Engineer: The surface to cover, on a thiamine-binding protein domain-containing protein, spans several strands, their adjoining loops and a helix.

The target is: MNVVAEISIVPLGTGSPGVGRYVAACVGVLARRGIKHEVTPMGTVVEGNLDDILQAVREMHEVPFGAGAQRVVTTVHIDDRRDKQLTMEGKVRSVQERLGG

The starting minibinder is: HLSGGEAALAYALRALMLDSMLQILSGLLPTVQNDFTRAEKEEYFQYVIDAFGQMGPGFKEAAERFAKAAMEGNEEEMQAALESLEREKRRVLQ

The two are predicted to dock like this:
Amino acid sequence: MNVVAEISIVPLGTGSPGVGRYVAACVGVLARRGIKHEVTPMGTVVEGNLDDILQAVREMHEVPFGAGAQRVVTTVHIDDRRDKQLTMEGKVRSVQERLGG
Amino acid sequence: HLSGGEAALAYALRALMLDSMLQILSGLLPTVQNDFTRAEKEEYFQYVIDAFGQMGPGFKEAAERFAKAAMEGNEEEMQAALESLEREKRRVLQ
Repeated sequence: MNVVAEISIVPLGTGSPGVGRYVAACVGVLARRGIKHEVTPMGTVVEGNLDDILQAVREMHEVPFGAGAQRVVTTVHIDDRRDKQLTMEGKVRSVQERLGG
Repeated sequence: HLSGGEAALAYALRALMLDSMLQILSGLLPTVQNDFTRAEKEEYFQYVIDAFGQMGPGFKEAAERFAKAAMEGNEEEMQAALESLEREKRRVLQ
């Protein structure tokens, strides 16, 4: 059973405006775990098994602390419907239909 | 080099990204305004400006307006600027 989720990791207290420097390491967690994902400027959209995604989120949350962050605010938005299968491609197609194209 | 179908898909992906960005910002805003220190707010809002700037100059300008209002504690102007971001999304996706 796949869900589609959005993961936002916001590290703070780094002394640097470059929040993006942690993004590669956080996305690396998803890649190593084989989780399908698409990076956005403020987060990462993922598709997969909910337990796998939540385990990945736990690890991603820790990444900035290991690199010197003093505060991390993590947001996860989960879309889990059991009446049909969700995919990221399906969400994109739904947007295409809304836009008339 | 993109076909018409590929261009439409790329456009829809951009729409999904903008939806995600606006949802994240709106959802985190109470925490930012009520719990972040001034230094943390400055750090976060510069990140927001840079992120929306990747989507285009109109988004950067709207995010800058939003950040200024948020730093001033002007909730009415924050809401107006957030609606401006939503309007910019609709404009570029039409």

Analyst: The binder meets it mainly through its first two helices. All structures and binding effects here are computed, not measured. Each mutant is compared with the parent, the best design so far.

Engineer: Binder Asp35, ending helix 1, grazes target Arg71. Is D35N a predicted improvement or regression?

Analyst: Neither; it performs on par. Asparagine stays just as peripheral, so this charge seems dispensable.

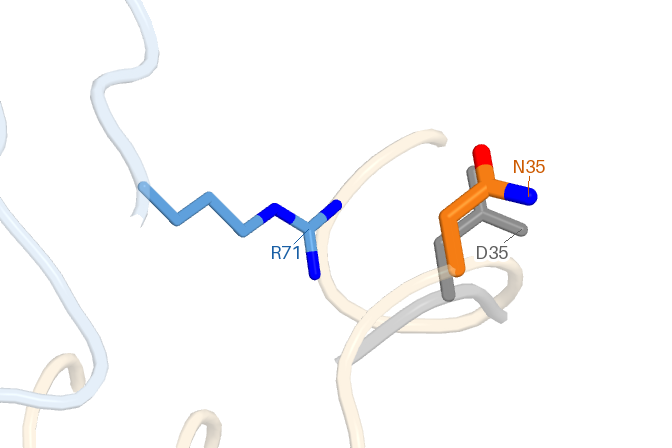
D35N near target Arg71, with the old side chain gray, the new orange and target residues blue. Each close-up shows one of several predicted models, with close polar atoms joined by dashes; the text goes by what most predictions agree on, which may be fewer bonds.

Engineer: Binder Phe36, in a loop, rests against target Leu12, Arg71 and Val73. Tell me plainly whether F36I helps or harms predicted binding.

Analyst: It harms. Isoleucine loses Val73 and only brushes the other two, probably lacking the ring's reach.

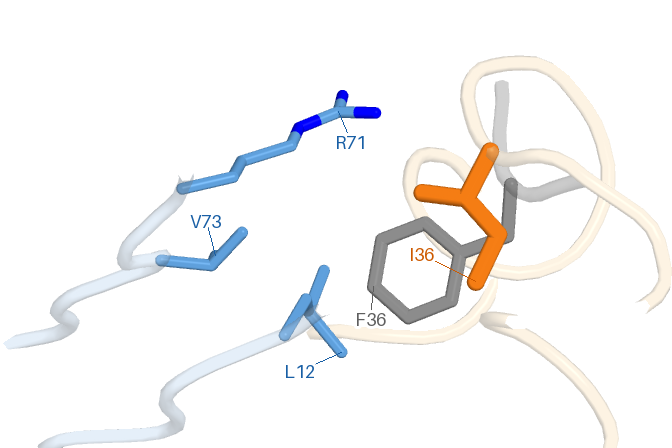
F36I beside target Leu12, Arg71 and Val73.

Engineer: Binder Ala12, in helix 1, nestles against target Val92, Val95 and Gln96. Is A12G harmful or helpful to the modelled complex?

Analyst: Roughly neutral. Glycine only skims Val92 and Gln96, suggesting the lost methyl contributes little.

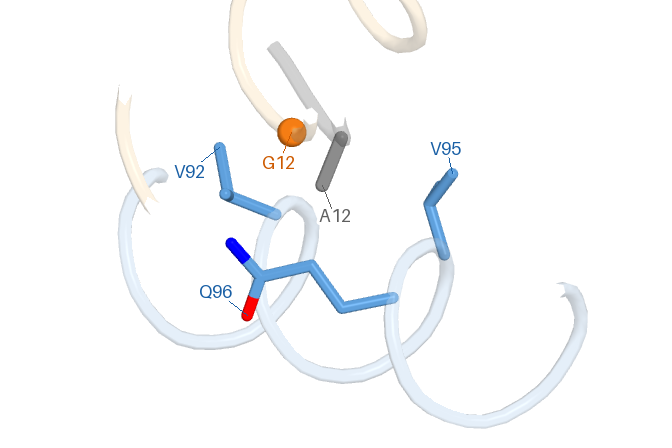
A12G beside target Val92, Val95 and Gln96.

Engineer: Binder Leu9, in helix 1, hardly reaches target Val92 and Gln96. Is L9R's predicted effect on affinity positive, negative or null?

Analyst: Positive, and L9R joins the parent. Arginine forms a salt bridge with target Glu89, likely putting an underused position to work.

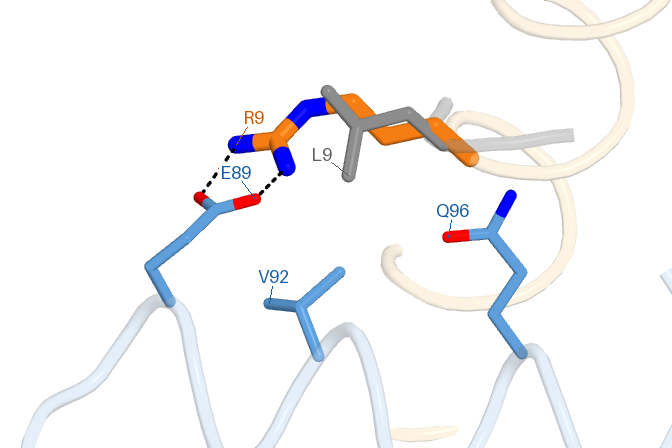
L9R with target Glu89, Val92 and Gln96.

Engineer: R9N/A51L replaces that arginine and binder Ala51, which meets target Pro41 and Met42 from helix 2. Is it a predicted improvement or regression?

Analyst: A large regression. The bridge disappears, Leu51 holds only Met42, and the binder shifts, rearranging contacts along helix 1. Lost charge or crowding could be responsible; the substitutions aren't separated.

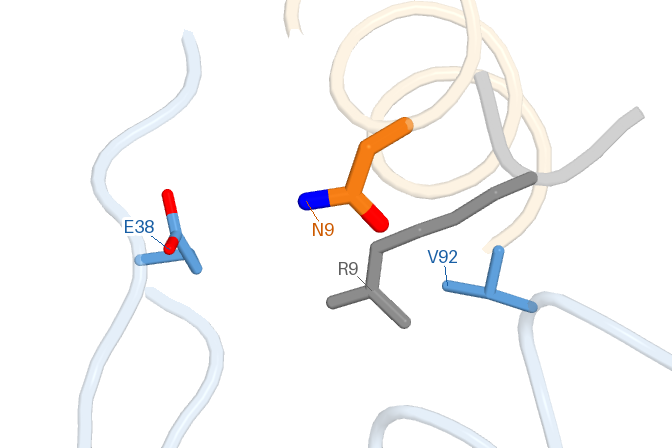
R9N near target Glu38 and Val92, with the old binder laid onto the new pose.

Engineer: Binder Leu16, in helix 1, contacts target Val92 and Val95. Binder Glu43, in helix 2, touches target Leu12 and hydrogen-bonds to Gly13 and Thr14. Does L16A/E43F help or harm predicted binding?

Analyst: It harms. Alanine scarcely reaches Val95, while phenylalanine lies against target Leu12 and Val19 without those hydrogen bonds. Either loss could explain it.

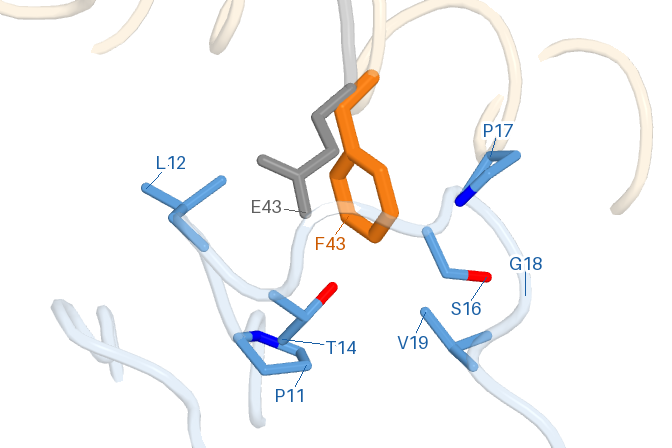
E43F beside target Leu12, Thr14 and Val19.

Engineer: Binder Glu40, in helix 2, leans on target Leu12 and forms a salt bridge with Arg71. Is E40I harmful or helpful in the model?

Analyst: Harmful. Isoleucine keeps Leu12 but loses Arg71, so the charge pairing probably matters.

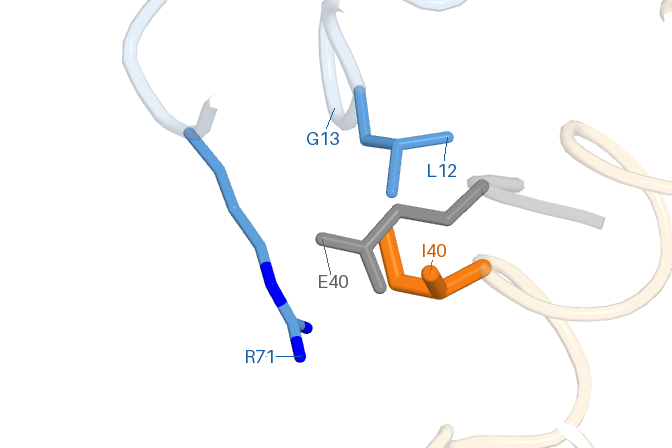
E40I with target Leu12, Gly13 and Arg71.

Engineer: Binder Met55, in helix 2, covers target Pro41. Is M55Y's computed effect on affinity positive, negative or null?

Analyst: Negative. Tyrosine still covers Pro41, and the contacts don't explain the decline.

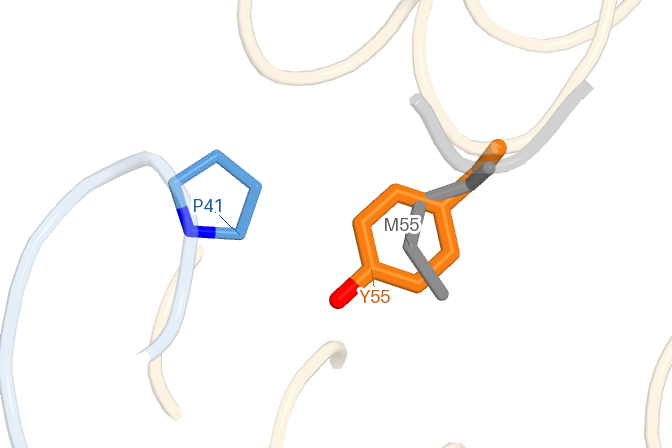
M55Y beside target Pro41.

Engineer: F36D replaces the binder's ring against target Leu12, Arg71 and Val73 with an acid. Should I expect improvement or regression?

Analyst: A large predicted regression. Aspartate pairs with Arg71, but the ring's packing vanishes, and binder Glu40 loses its packing too. A salt bridge apparently cannot replace that nonpolar coverage.

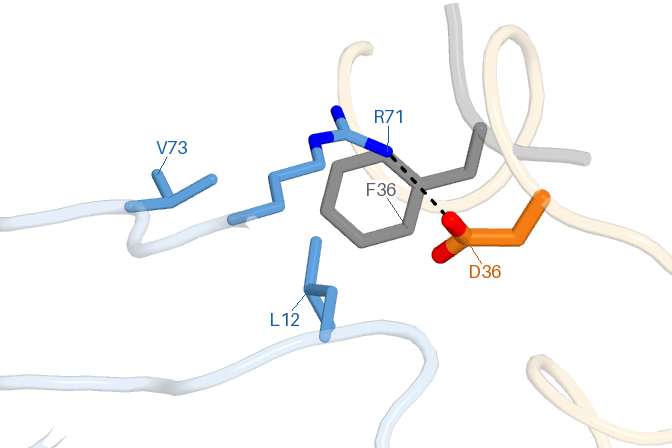
F36D with target Leu12, Arg71 and Val73.

Engineer: Binder Leu13, in helix 1, touches target Val92. Plainly, does L13R help or harm predicted binding?

Analyst: It helps, so the parent now carries L9R/L13R. Arginine retains Val92 and adds a salt bridge to target Glu38. Its hydrocarbon stem likely stands in for leucine while its tip reaches the acid.

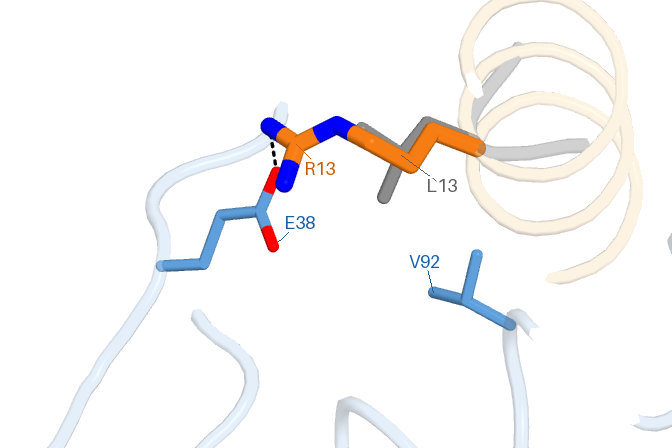
L13R beside target Glu38 and Val92.

Engineer: R13L/T31F removes that bridging arginine and changes binder Thr31, a helix 1 residue without lasting target contact. Is it harmful or helpful to the modelled complex?

Analyst: Harmful. The Glu38 bridge goes, and Phe31 finds no steady partner. Given L13R's effect alone, the reversal is the likely cause.

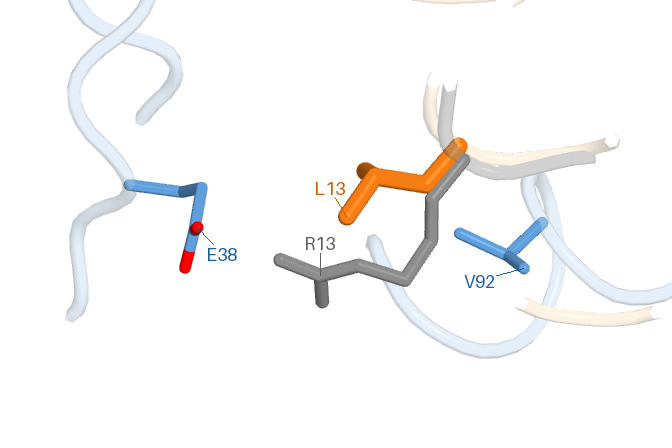
R13L beside target Glu38 and Val92.

Engineer: Binder Ser20, in helix 1, hydrogen-bonds to target Glu6. Is S20K's expected effect on affinity positive, negative or null?

Analyst: Null. Lysine forms a salt bridge with Glu6 and contacts target Val45, perhaps only repaying the lost hydrogen bond and the cost of shedding water.

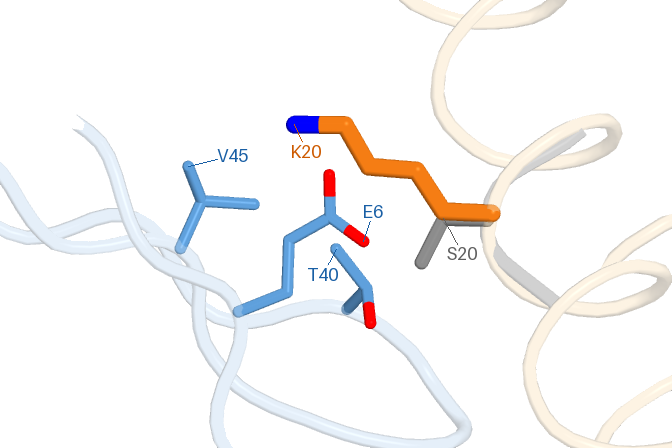
S20K with target Glu6, Thr40 and Val45.

Engineer: S20Y trades the same serine, bonded to Glu6, for an aromatic residue. Is that a predicted improvement or regression?

Analyst: Neither. Tyrosine lies against target Glu6 and Val45, and that packing may simply offset the missing hydrogen bond.

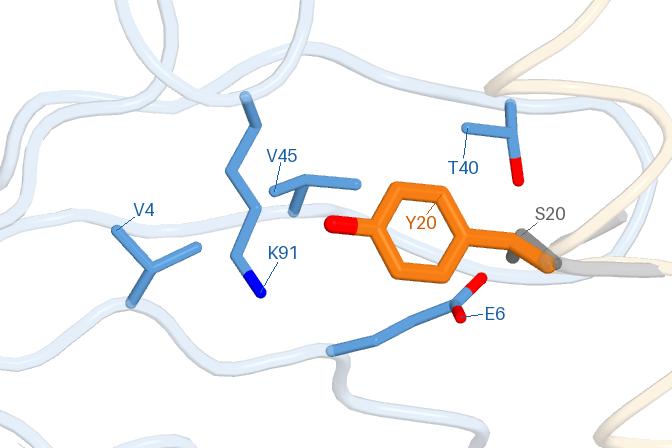
S20Y among target Val4, Glu6, Thr40, Val45 and Lys91.

Engineer: S20M/Q54M changes that serine plus binder Gln54, which touches target Pro41 from helix 2. Does it help or harm predicted binding?

Analyst: Neither, really. Met20 spreads over target Glu6, Thr40, Gly43 and Val45. Met54 keeps Pro41, though binder Met17 loses it. Position 20 appears tolerant, and the parent keeps serine.

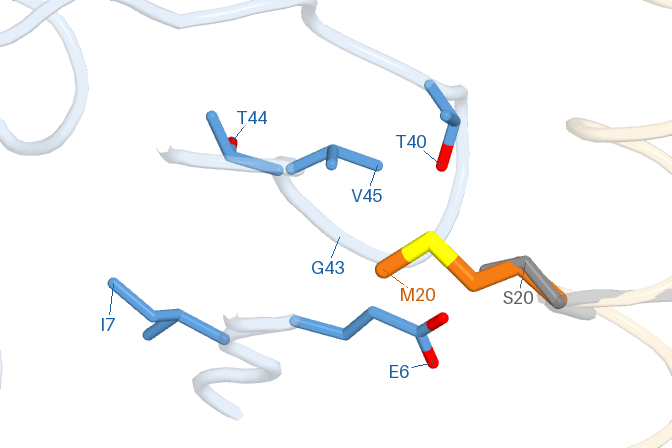
S20M among target Glu6, Thr40, Gly43 and Val45.

Engineer: In helix 1, binder Leu16 now sits against target Lys91, Val92 and Val95, while binder Val32 has no stable target contact. Is L16I/V32I harmful or helpful in the model?

Analyst: Harmful, though both positions' contacts are unchanged and offer no explanation. Isoleucine's branching near the backbone might suit the helix less than Leu16 does, but neither substitution is isolated.

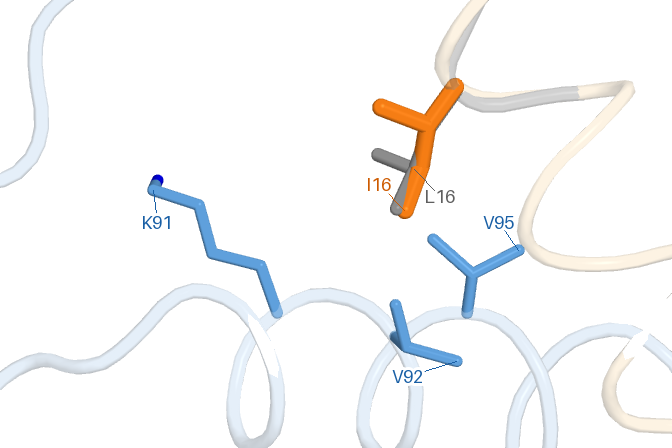
L16I beside target Lys91, Val92 and Val95.

Engineer: Binder Met21, in helix 1, fits against target Pro41 and Met42. Is M21W's predicted effect on affinity positive, negative or null?

Analyst: Strongly negative. Tryptophan keeps both and hydrogen-bonds to target Thr40, but binder Met17 loses Pro41 and binder Ile24 loses Met42. The bulky ring probably pushes its neighbors off the target.

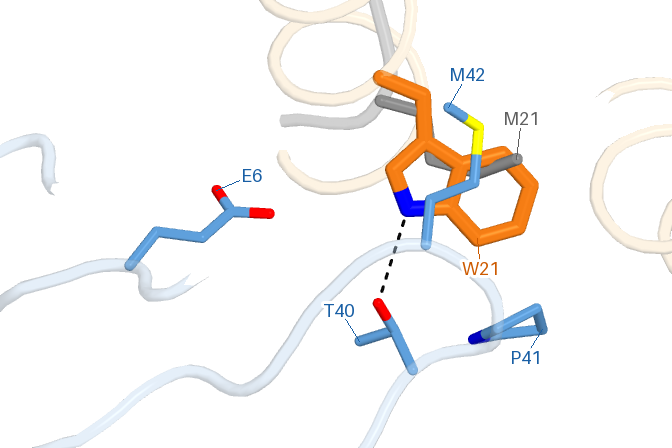
M21W with target Glu6, Thr40, Pro41 and Met42.

Engineer: In helix 1, binder Tyr11 rests on target Leu99, and binder Gln23 brushes target Glu6 and His77. Is Y11R/Q23R a predicted improvement or regression?

Analyst: An improvement, and both are kept. Arg11 largely withdraws from Leu99, while Arg23 settles against His77 and forms a salt bridge with Glu6. Binder Arg9 also gains target Val92. The bridge is a plausible reason, but neither substitution appears alone.

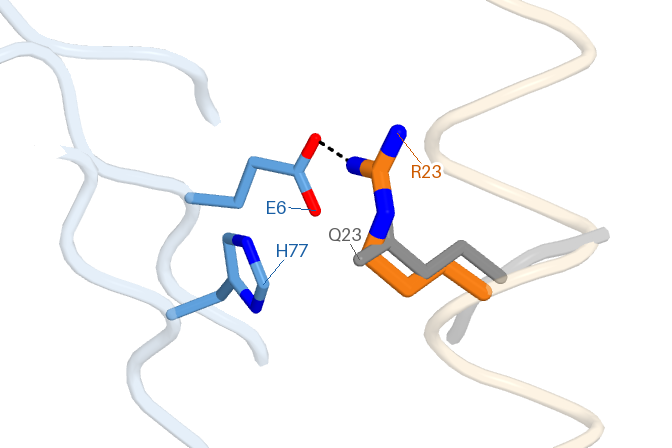
Q23R beside target Glu6 and His77.

Engineer: Which design comes out best overall?

Analyst: L9R/Y11R/L13R/Q23R, predicted to bind far better than the start, with a confidently modelled interface.

Its sequence is: HLSGGEAARARARRALMLDSMLRILSGLLPTVQNDFTRAEKEEYFQYVIDAFGQMGPGFKEAAERFAKAAMEGNEEEMQAALESLEREKRRVLQ

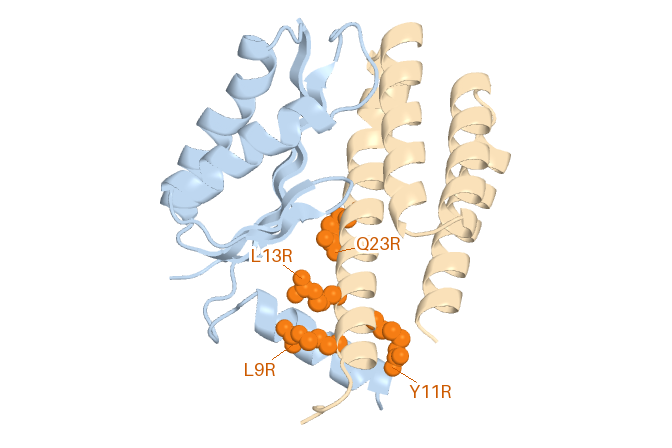
The final complex, target pale blue and binder pale orange, with side chains that differ from the start as orange spheres.

Engineer: What does this target want from a binder?

Analyst: The predictions favor arginines on helix 1 facing the target's acids: binder position 9 for Glu89, 13 for Glu38 and, less certainly, 23 for Glu6. They also favor phenylalanine at binder position 36, over target Leu12, Arg71 and Val73, and glutamate at 40 to pair with Arg71. Around target Pro41, binder Met21 and Met55 outperform the aromatics tried.

Paired substitutions give weaker support for keeping binder Leu16, the hydrogen-bonding Glu43 and a small Ala51. Binder positions 12, 20 and 35 tolerate the changes tried. Above all, the predictions argue against tryptophan's bulk at 21 and against trading the ring at 36 for an acid, even though each gains a polar contact.